User: A glutamate in one of the target's loops meets several side chains of this nanobody. What are the two molecules?

Reply: The target belongs to a disease resistance protein family from Malvaceae, and may be a single domain. Every structure and binding effect here comes from prediction, not from laboratory testing.

User: These are the sequences, numbered sequentially rather than by an antibody scheme.

Target: MRGPNIVVSTLCNKCLKLGLRAFNGKKMVCSAECFPKLDSLTLLGLFYLEEWKVDEGAMPTLRHLEIENCRKLKMLPDGLRFITTLRYLKIERMPMAFQDKLVEGGEDFYKVQHVPSIILPTVYLSYDP

Starting nanobody: QVQLVESGGGLVQAGGSLRLSCAASGSILSFNSVGWYRQAPGKERELVAAIRIGRDKTYYADSVKGRFTISRDNAKNTVYLQMNSLKPEDTAVYYCAARDRSIGERYWGQGTQVTVSS

Folding the sequences together gives this model.
């Protein structure tokens, strides 16, 4: 756990929001058994983040994940496939190439296919007659 | 609650063609994606083709590429799978699945049987 400034705007103690300038590194690693009681994680505007690694056994109770405006992040970590508690994934303001990886047939689909609810941006429906 | 109904399955000779339809009870514009899966006896369900609604981004499994085509008709709220040059190994129950855009949940149809005889 690298602790840049954490902006927490939640109703519970099991929530972590990493907002603007909270993490300035290029690589984030969540090691096995990290955040053992974390229920909700939000990555917001981590402008330098390029690589996110999640080891098997990390965040074992995570249920909610949001990723917004992390423009340099190329792919989801392989370790998300082990987080079988994950119920909700929301992606906002991410490059189209990132989003395309998360739907059926995409390279990252196997990492999140177990997640019951996956919310992707709606902007493209307004431009497709 | 959204309902998906497959139709167009049946018995066909090898080399023949079938067109499957997946009719939605509401607008398909409410989905972010629609996929066709198939499951043969004794095998796991596999993704065959998919289309991201709102883009012309499609996916095909290697085993059907060049033979199958997925398409949509927004006015009819229907997604199609055109299956050409059918082979006995294409025999399976075919299911359509769609992921709702607003709540992100996936819905499945009941399936339609496709049987390809030699």
């Amino acid at each position: 756990m690298r602790g840049p400034n954490i902006v927490v705007s939640t109703l519970c103690n099991k929530c972590l929001k990493l907002g603007l300038r909270a993490f300035n590194g290029k690589k984030m690693v969540c090691s096995a058994e990290c955040f053992p009681k974390l229920d909700s994680l939000t990555l917001l505007g981590l402008f330098y983040l390029e690589e996110w690694k999640v080891d098997e056994g990390a965040m074992p109770t995570l249920r909610h994940l949001e990723i917004e405006n992390c423009r340099k992040l190329k792919m989801l970590p392989d370790g998300l496939r082990f987080i079988t508690t994950l119920r909700y994934l929301k992606i906002e303001r991410m490059p189209m190439a990132f989003q395309d990886k998360l739907v059926e047939g995409g390279e990252d689909f196997y990492k999140v296919q177990h997640v019951p609810s996956i919310i992707l941006p709606t902007v493209y429906l307004s431009y497709d007659p | 609650q959204v309902q998906l109904v497959e139709s167009g399955g049946g018995l066909v000779q090898a080399g023949g063609s079938l067109r499957l339809s997946c009719a939605a009870s509401g607008s398909i514009l409410s989905f972010n994606s629609v996929g066709w899966y198939r499951q043969a006896p004794g095998k796991e369900r596999e993704l065959v083709a998919a289309i991201r609604i709102g883009r012309d981004k499609t996916y095909y499994a290697d085993s059907v590429k060049g033979r199958f085509t997925i398409s949509r008709d927004n006015a009819k709220n229907t997604v199609y799978l055109q299956m050409n040059s059918l082979k006995p190994e294409d025999t399976a129950v075919y299911y359509c699945a769609a992921r709702d855009r607003s709540i992100g949940e996936r819905y499945w149809g009941q399936g339609t049987q496709v049987t390809v005889s030699s």

That glutamate is target E104. The first step is R52G/Y59L, in binder CDR2. R52 hydrogen-bonds to target Q99, forms a salt bridge with D100 and touches V103; Y59 rests on target G105. Stronger or weaker?

Reply: Far weaker, the prediction says, with no reliable pose. Losing arginine's polar contacts could explain it, but the two mutations are not separated.

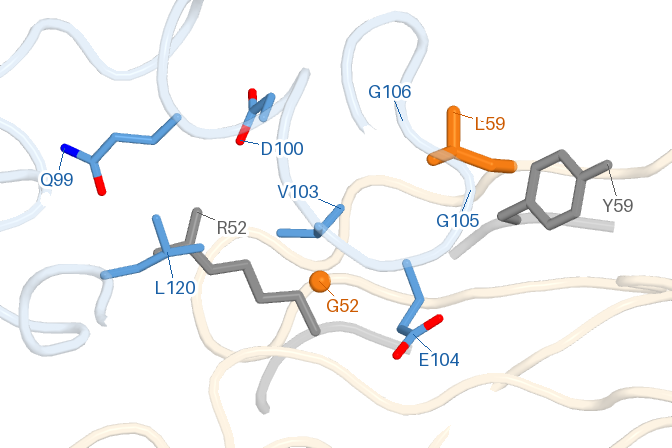
R52G/Y59L near target Q99, D100, V103 and G105, with old side chains gray, new ones orange and target residues blue. Here and below, any dashes link polar atoms that lie close in one sampled model; the discussion ignores those that don't recur across predictions.

User: Categorise G54R/R55F, also in CDR2. G54 has no steady contact; R55 lies against target M96 and pairs with D100.

Reply: Affinity-neutral as modelled, so the starting sequence remains the working design. R54 grazes target T122 and F55 leans on Y124, perhaps offsetting the lost salt bridge.

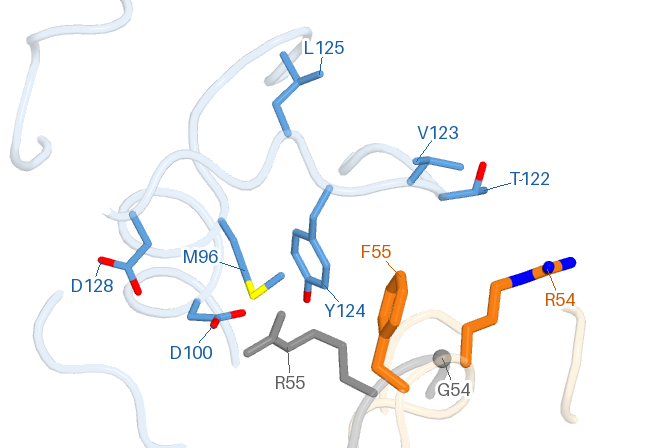
G54R/R55F near target M96, D100, T122 and Y124.

User: What is expected of N32Q/K57I? N32, in CDR1, brushes target I118 and L120; K57, in CDR2, brushes D100.

Reply: Likely improved binding, making this the working design. Q32 hydrogen-bonds to the backbone of target I118 and L120, plausibly thanks to its longer reach, and I57 settles against D100. Binder R99 replaces R106 as target E104's salt-bridge partner. Neither mutation earns sole credit.

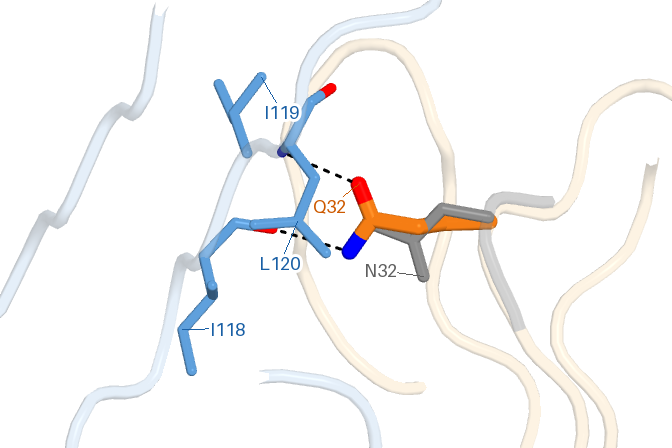
N32Q beside target I118, I119 and L120.

User: Does Y59R/R99D improve the binder? Y59 touches target G105. R99, in CDR3, pairs with target E104, hydrogen-bonds to the P116 backbone and lies against I118.

Reply: It appears not: predicted binding worsens greatly, and no dependable pose emerges. Aspartate may be repelled by target E104, though Y59R could contribute.

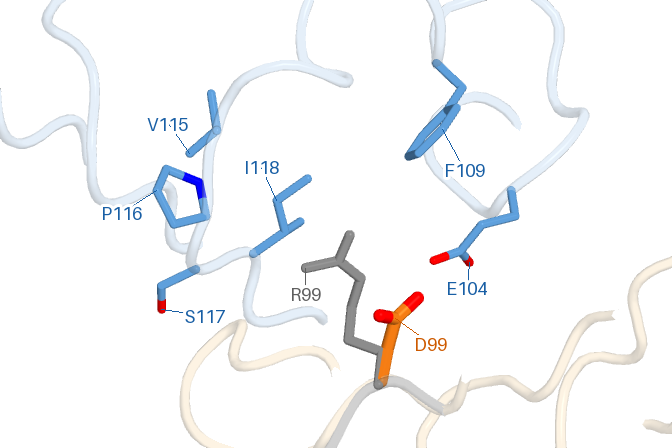
R99D laid onto the earlier design's pose, near target E104, P116 and I118.

User: Binder G104, in CDR3, makes a backbone-to-backbone hydrogen bond with target I118. My colleague thinks G104K binds more poorly. Is that so?

Reply: The prediction agrees, by a large margin, and gives no convincing pose. Such close pairing with a target strand probably needs glycine's small size or flexibility.

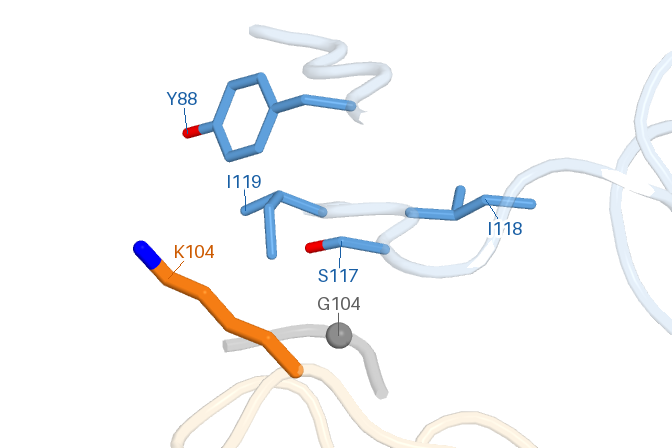
G104K near target Y88, S117, I118 and I119.

User: Would R99Q/I103S be stronger or weaker? R99 holds target E104, P116 and I118; I103, also in CDR3, bonds through its backbone to target S117.

Reply: Much weaker, as computed. S103 keeps the backbone bond, but Q99 only skims target I118. Arginine's lost contacts are the likelier cause, even though binder R106 regains its bridge to target E104.

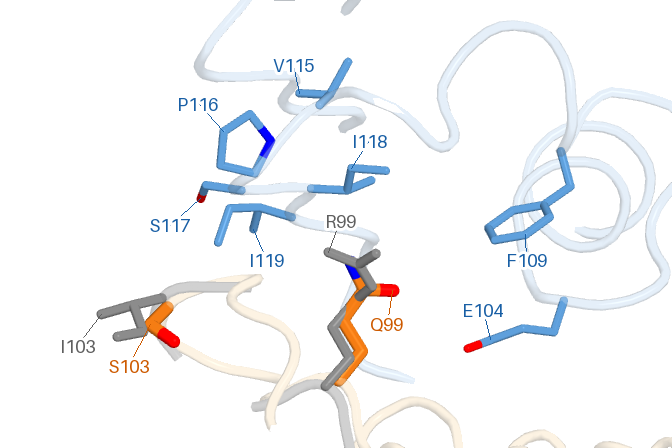
R99Q/I103S near target E104, P116, S117 and I118.

User: How would you categorise I103T, at that same backbone contact with target S117?

Reply: Affinity-enhancing in the prediction, and it joins the working design. The bond persists, and binder R55 gains packing against target D100. Threonine is strand-friendly like isoleucine but more polar, which may suit this spot; the contacts do not settle why.

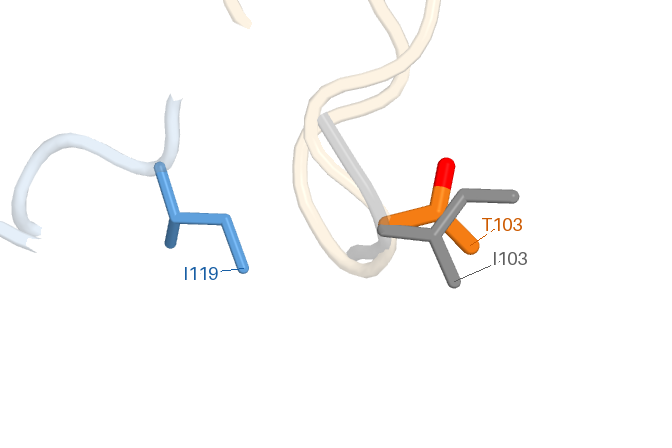
I103T beside target I119.

User: What is the outlook for G54R/E105Q? G54 grazes target V123 and L125; binder E105, in CDR3, rests against target S117.

Reply: Likely severely impaired. R54 bonds to the backbone of target T122, but Q105 hardly reaches P116 and S117, and binder Q32 and R52 each lose a hydrogen bond. G54R was tolerated alongside R55F, which casts suspicion on E105Q without proving it.

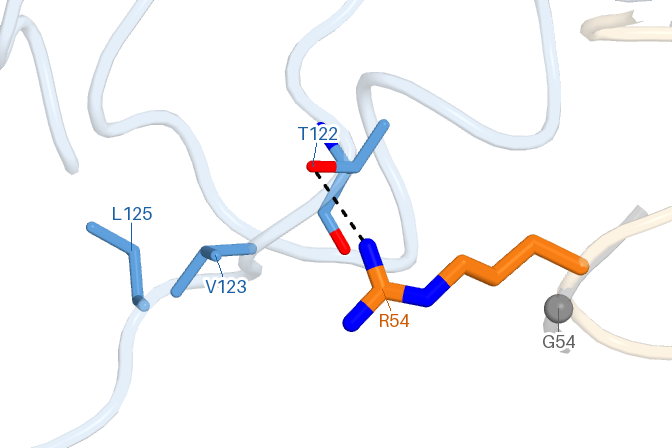
G54R near target T122, V123 and L125.

User: Is A50Y/R101H an improvement? A50, in CDR2, sits against target E104; R101, in CDR3, lightly touches I119 and T122.

Reply: Apparently not; modelled binding worsens. H101 hydrogen-bonds to target T122 and Y50 contacts V103 and E104, but binder S33 loses its bond to E104. The bulky ring may crowd that glutamate.

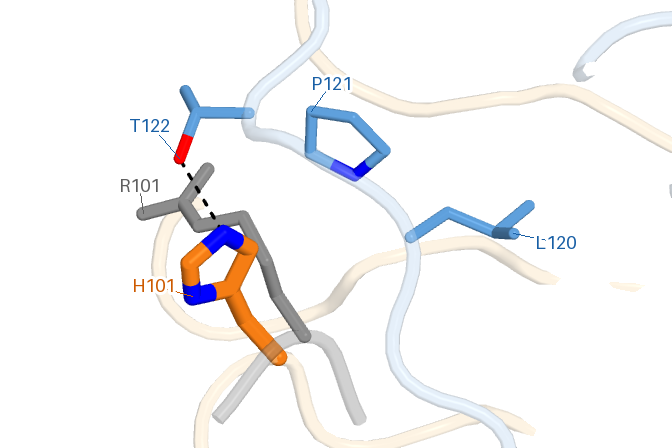
R101H near target L120, P121 and T122.

User: R52 now bonds to target Q99, D100 and the P121 backbone, and touches V103 and L120. Does R52V bind more poorly, as my colleague suspects?

Reply: Yes, according to the prediction. V52 keeps only target V103, and binder Q32 and R99 each lose a bond to the target backbone. Valine presumably lacks the reach and charge to tie these areas together.

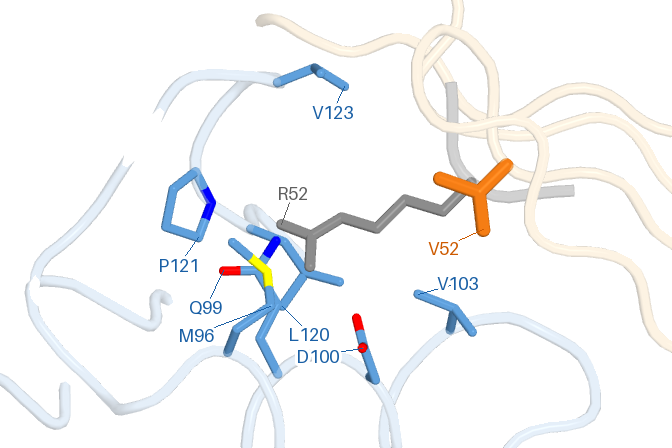
R52V near target Q99, D100, V103, L120 and P121.

User: Is Y59R alone stronger or weaker? Y59 now bonds to the backbone of target D100 and covers V103, G105 and G106.

Reply: Neither; it is predicted to be equivalent and is not carried forward. R59 keeps the backbone bond and the contact with target G105, so a long hydrogen-bond donor may suffice. This points to R99D as the main problem in Y59R/R99D.

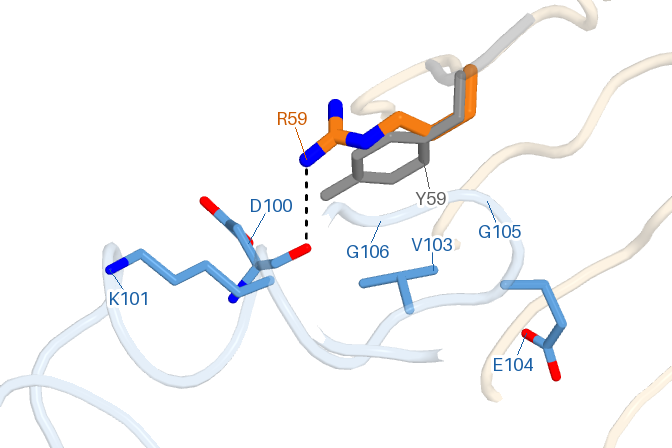
Y59R near target D100, V103, G105 and G106.

User: Which category fits E105D? Binder E105 lies against target S117.

Reply: Strongly affinity-reducing, as modelled. D105 only skims target P116 and S117, and binder R55 loses packing on D100 and V123. The charge is unchanged, so length seems to matter, while the glutamine variant hints that length alone is not enough.

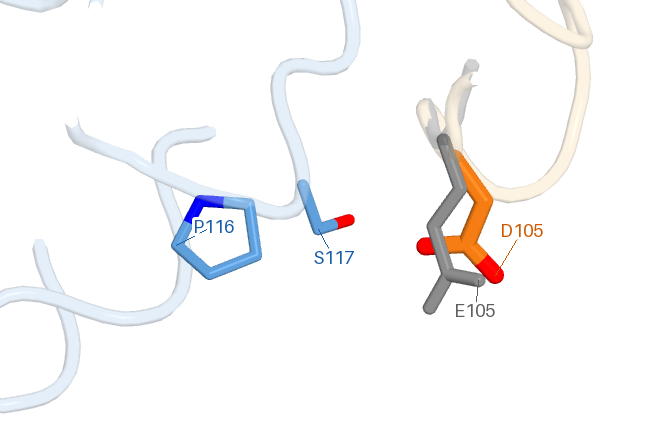
E105D beside target P116 and S117.

User: What is expected from R55V/Y59L? R55 pairs with target D100 and touches M96 and V123; Y59 bonds to the D100 backbone and covers the adjoining loop.

Reply: Binding is likely far worse, with no trustworthy pose. Neither new side chain can make a polar contact, so two holds on target D100 probably go at once.

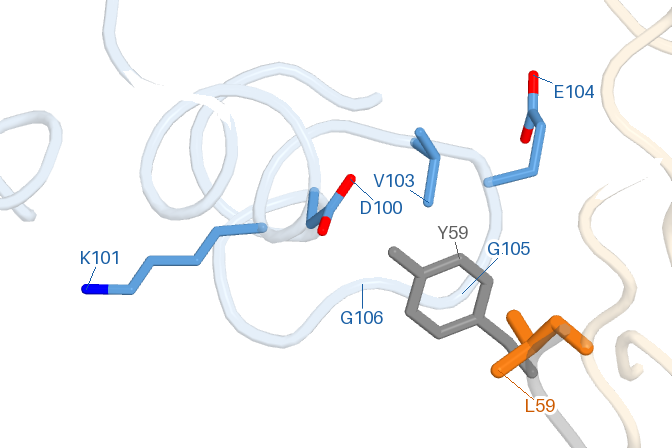
Y59L near target D100, V103, G105 and G106.

User: Does Q32V/R99A help? Q32 bonds to the backbone of target I118 and L120; R99 engages target E104, P116 and I118.

Reply: It appears not; computed binding falls sharply and the pose shifts. V32 lies against target V103 and L120, A99 has no steady partner, and binder framework Y37 now bonds to target E104. Losing side-chain bonds to the target backbone at both positions may let the nanobody slide.

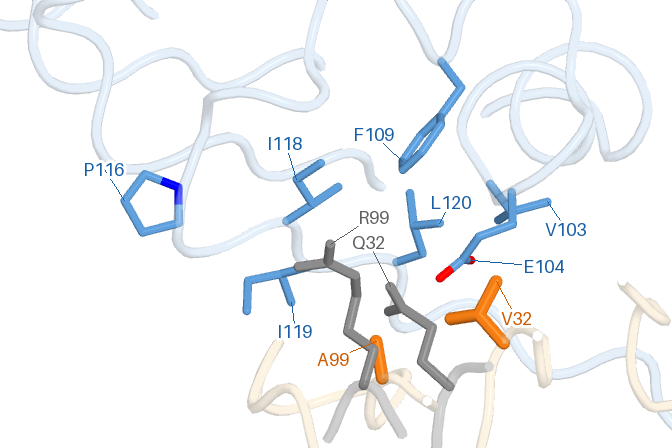
Q32V/R99A near target V103, E104, I118 and L120.

User: My colleague expects I57K/S102R to bind more poorly. I57 now just brushes target D100, and S102, in CDR3, brushes I119. Do you agree?

Reply: No, it is predicted to bind more strongly and becomes the working design. The restored K57 lies against target D100, while R102 still only grazes I119. Positive charge may suit this acidic site, but the contacts explain little and neither mutation is isolated.

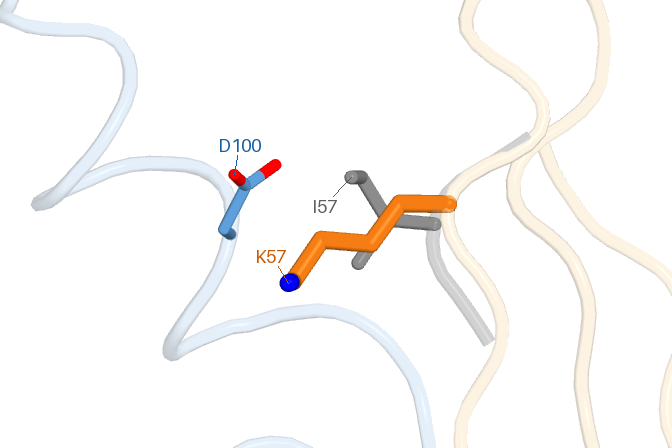
I57K beside target D100.

User: Stronger or weaker for R52Q/R101E? R52 contacts target Q99, D100, V103, L120 and P121; R101 rests on T122.

Reply: Much weaker, the prediction suggests. Q52 keeps only target V103, E101 barely reaches I119 and T122, and binder Q32 loses both bonds to the target backbone. Removing two positive charges and adding a negative one probably suits this surface poorly.

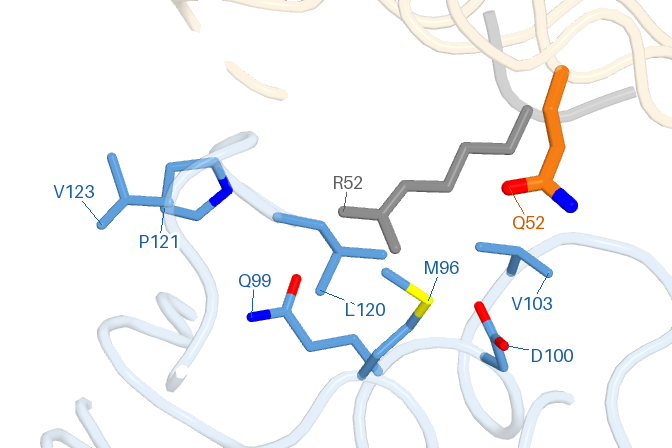
R52Q near target Q99, D100, V103, L120 and P121.

User: Categorise L29M/Y59L. L29, in CDR1, has no steady contact; Y59 bonds to the backbone of target D100 and covers V103, G105 and G106.

Reply: Affinity-reducing, as computed. M29 finds no partner either. L59 still touches target V103 and G105 but loses the hydrogen bond. That is the likelier cause, since arginine kept the bond and was tolerated.

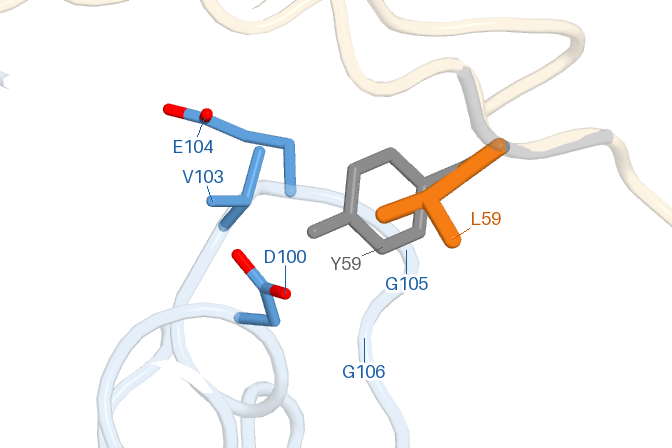
Y59L near target D100, V103, G105 and G106.

User: What is the expected outcome of R52H? The arginine still spans target Q99, D100, V103, L120 and P121.

Reply: Likely heavily impaired. H52 touches only target V103, and binder Y59 loses its bond to the D100 backbone. Binder K57 gains a salt bridge to that aspartate, apparently without compensating. Histidine, shorter and mostly uncharged, seems unable to replace arginine's network.

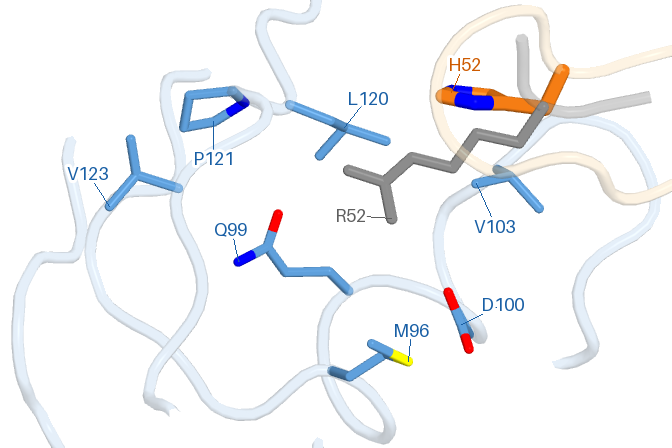
R52H near target Q99, D100, V103, L120 and P121.

User: Which design is best overall?

Reply: The one from the I57K/S102R step. It differs from the start by N32Q/S102R/I103T, and is predicted to bind far better, with a confidently modelled interface.

Final design: QVQLVESGGGLVQAGGSLRLSCAASGSILSFQSVGWYRQAPGKERELVAAIRIGRDKTYYADSVKGRFTISRDNAKNTVYLQMNSLKPEDTAVYYCAARDRRTGERYWGQGTQVTVSS

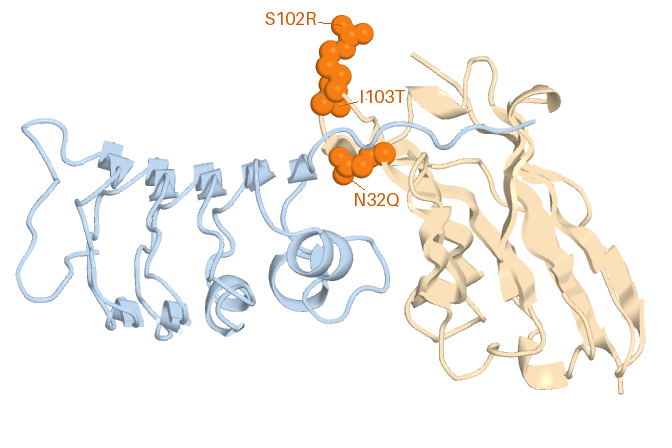
The final complex, with the target pale blue, the binder pale orange and side chains that differ from the start as orange spheres.

User: What does this target want from a binder?

Reply: The predictions favor a long, positive side chain at each of two acidic residues: binder R52 at target D100, flanked by R55 and K57, and binder R99 at target E104. Both arginines also bond to the target backbone. Around target E104, they favor keeping binder S33 as a hydrogen-bond partner and A50 small, and position 59 does best with a long donor, tyrosine or arginine.

Along target S117 to L120, they favor glutamine at binder 32, threonine at 103, glycine at 104 and glutamate at 105. They argue against replacing R52 or R99, enlarging binder G104, shortening E105 or putting leucine at 59, though the evidence for 32, 50, 99 and that leucine comes only from paired mutations.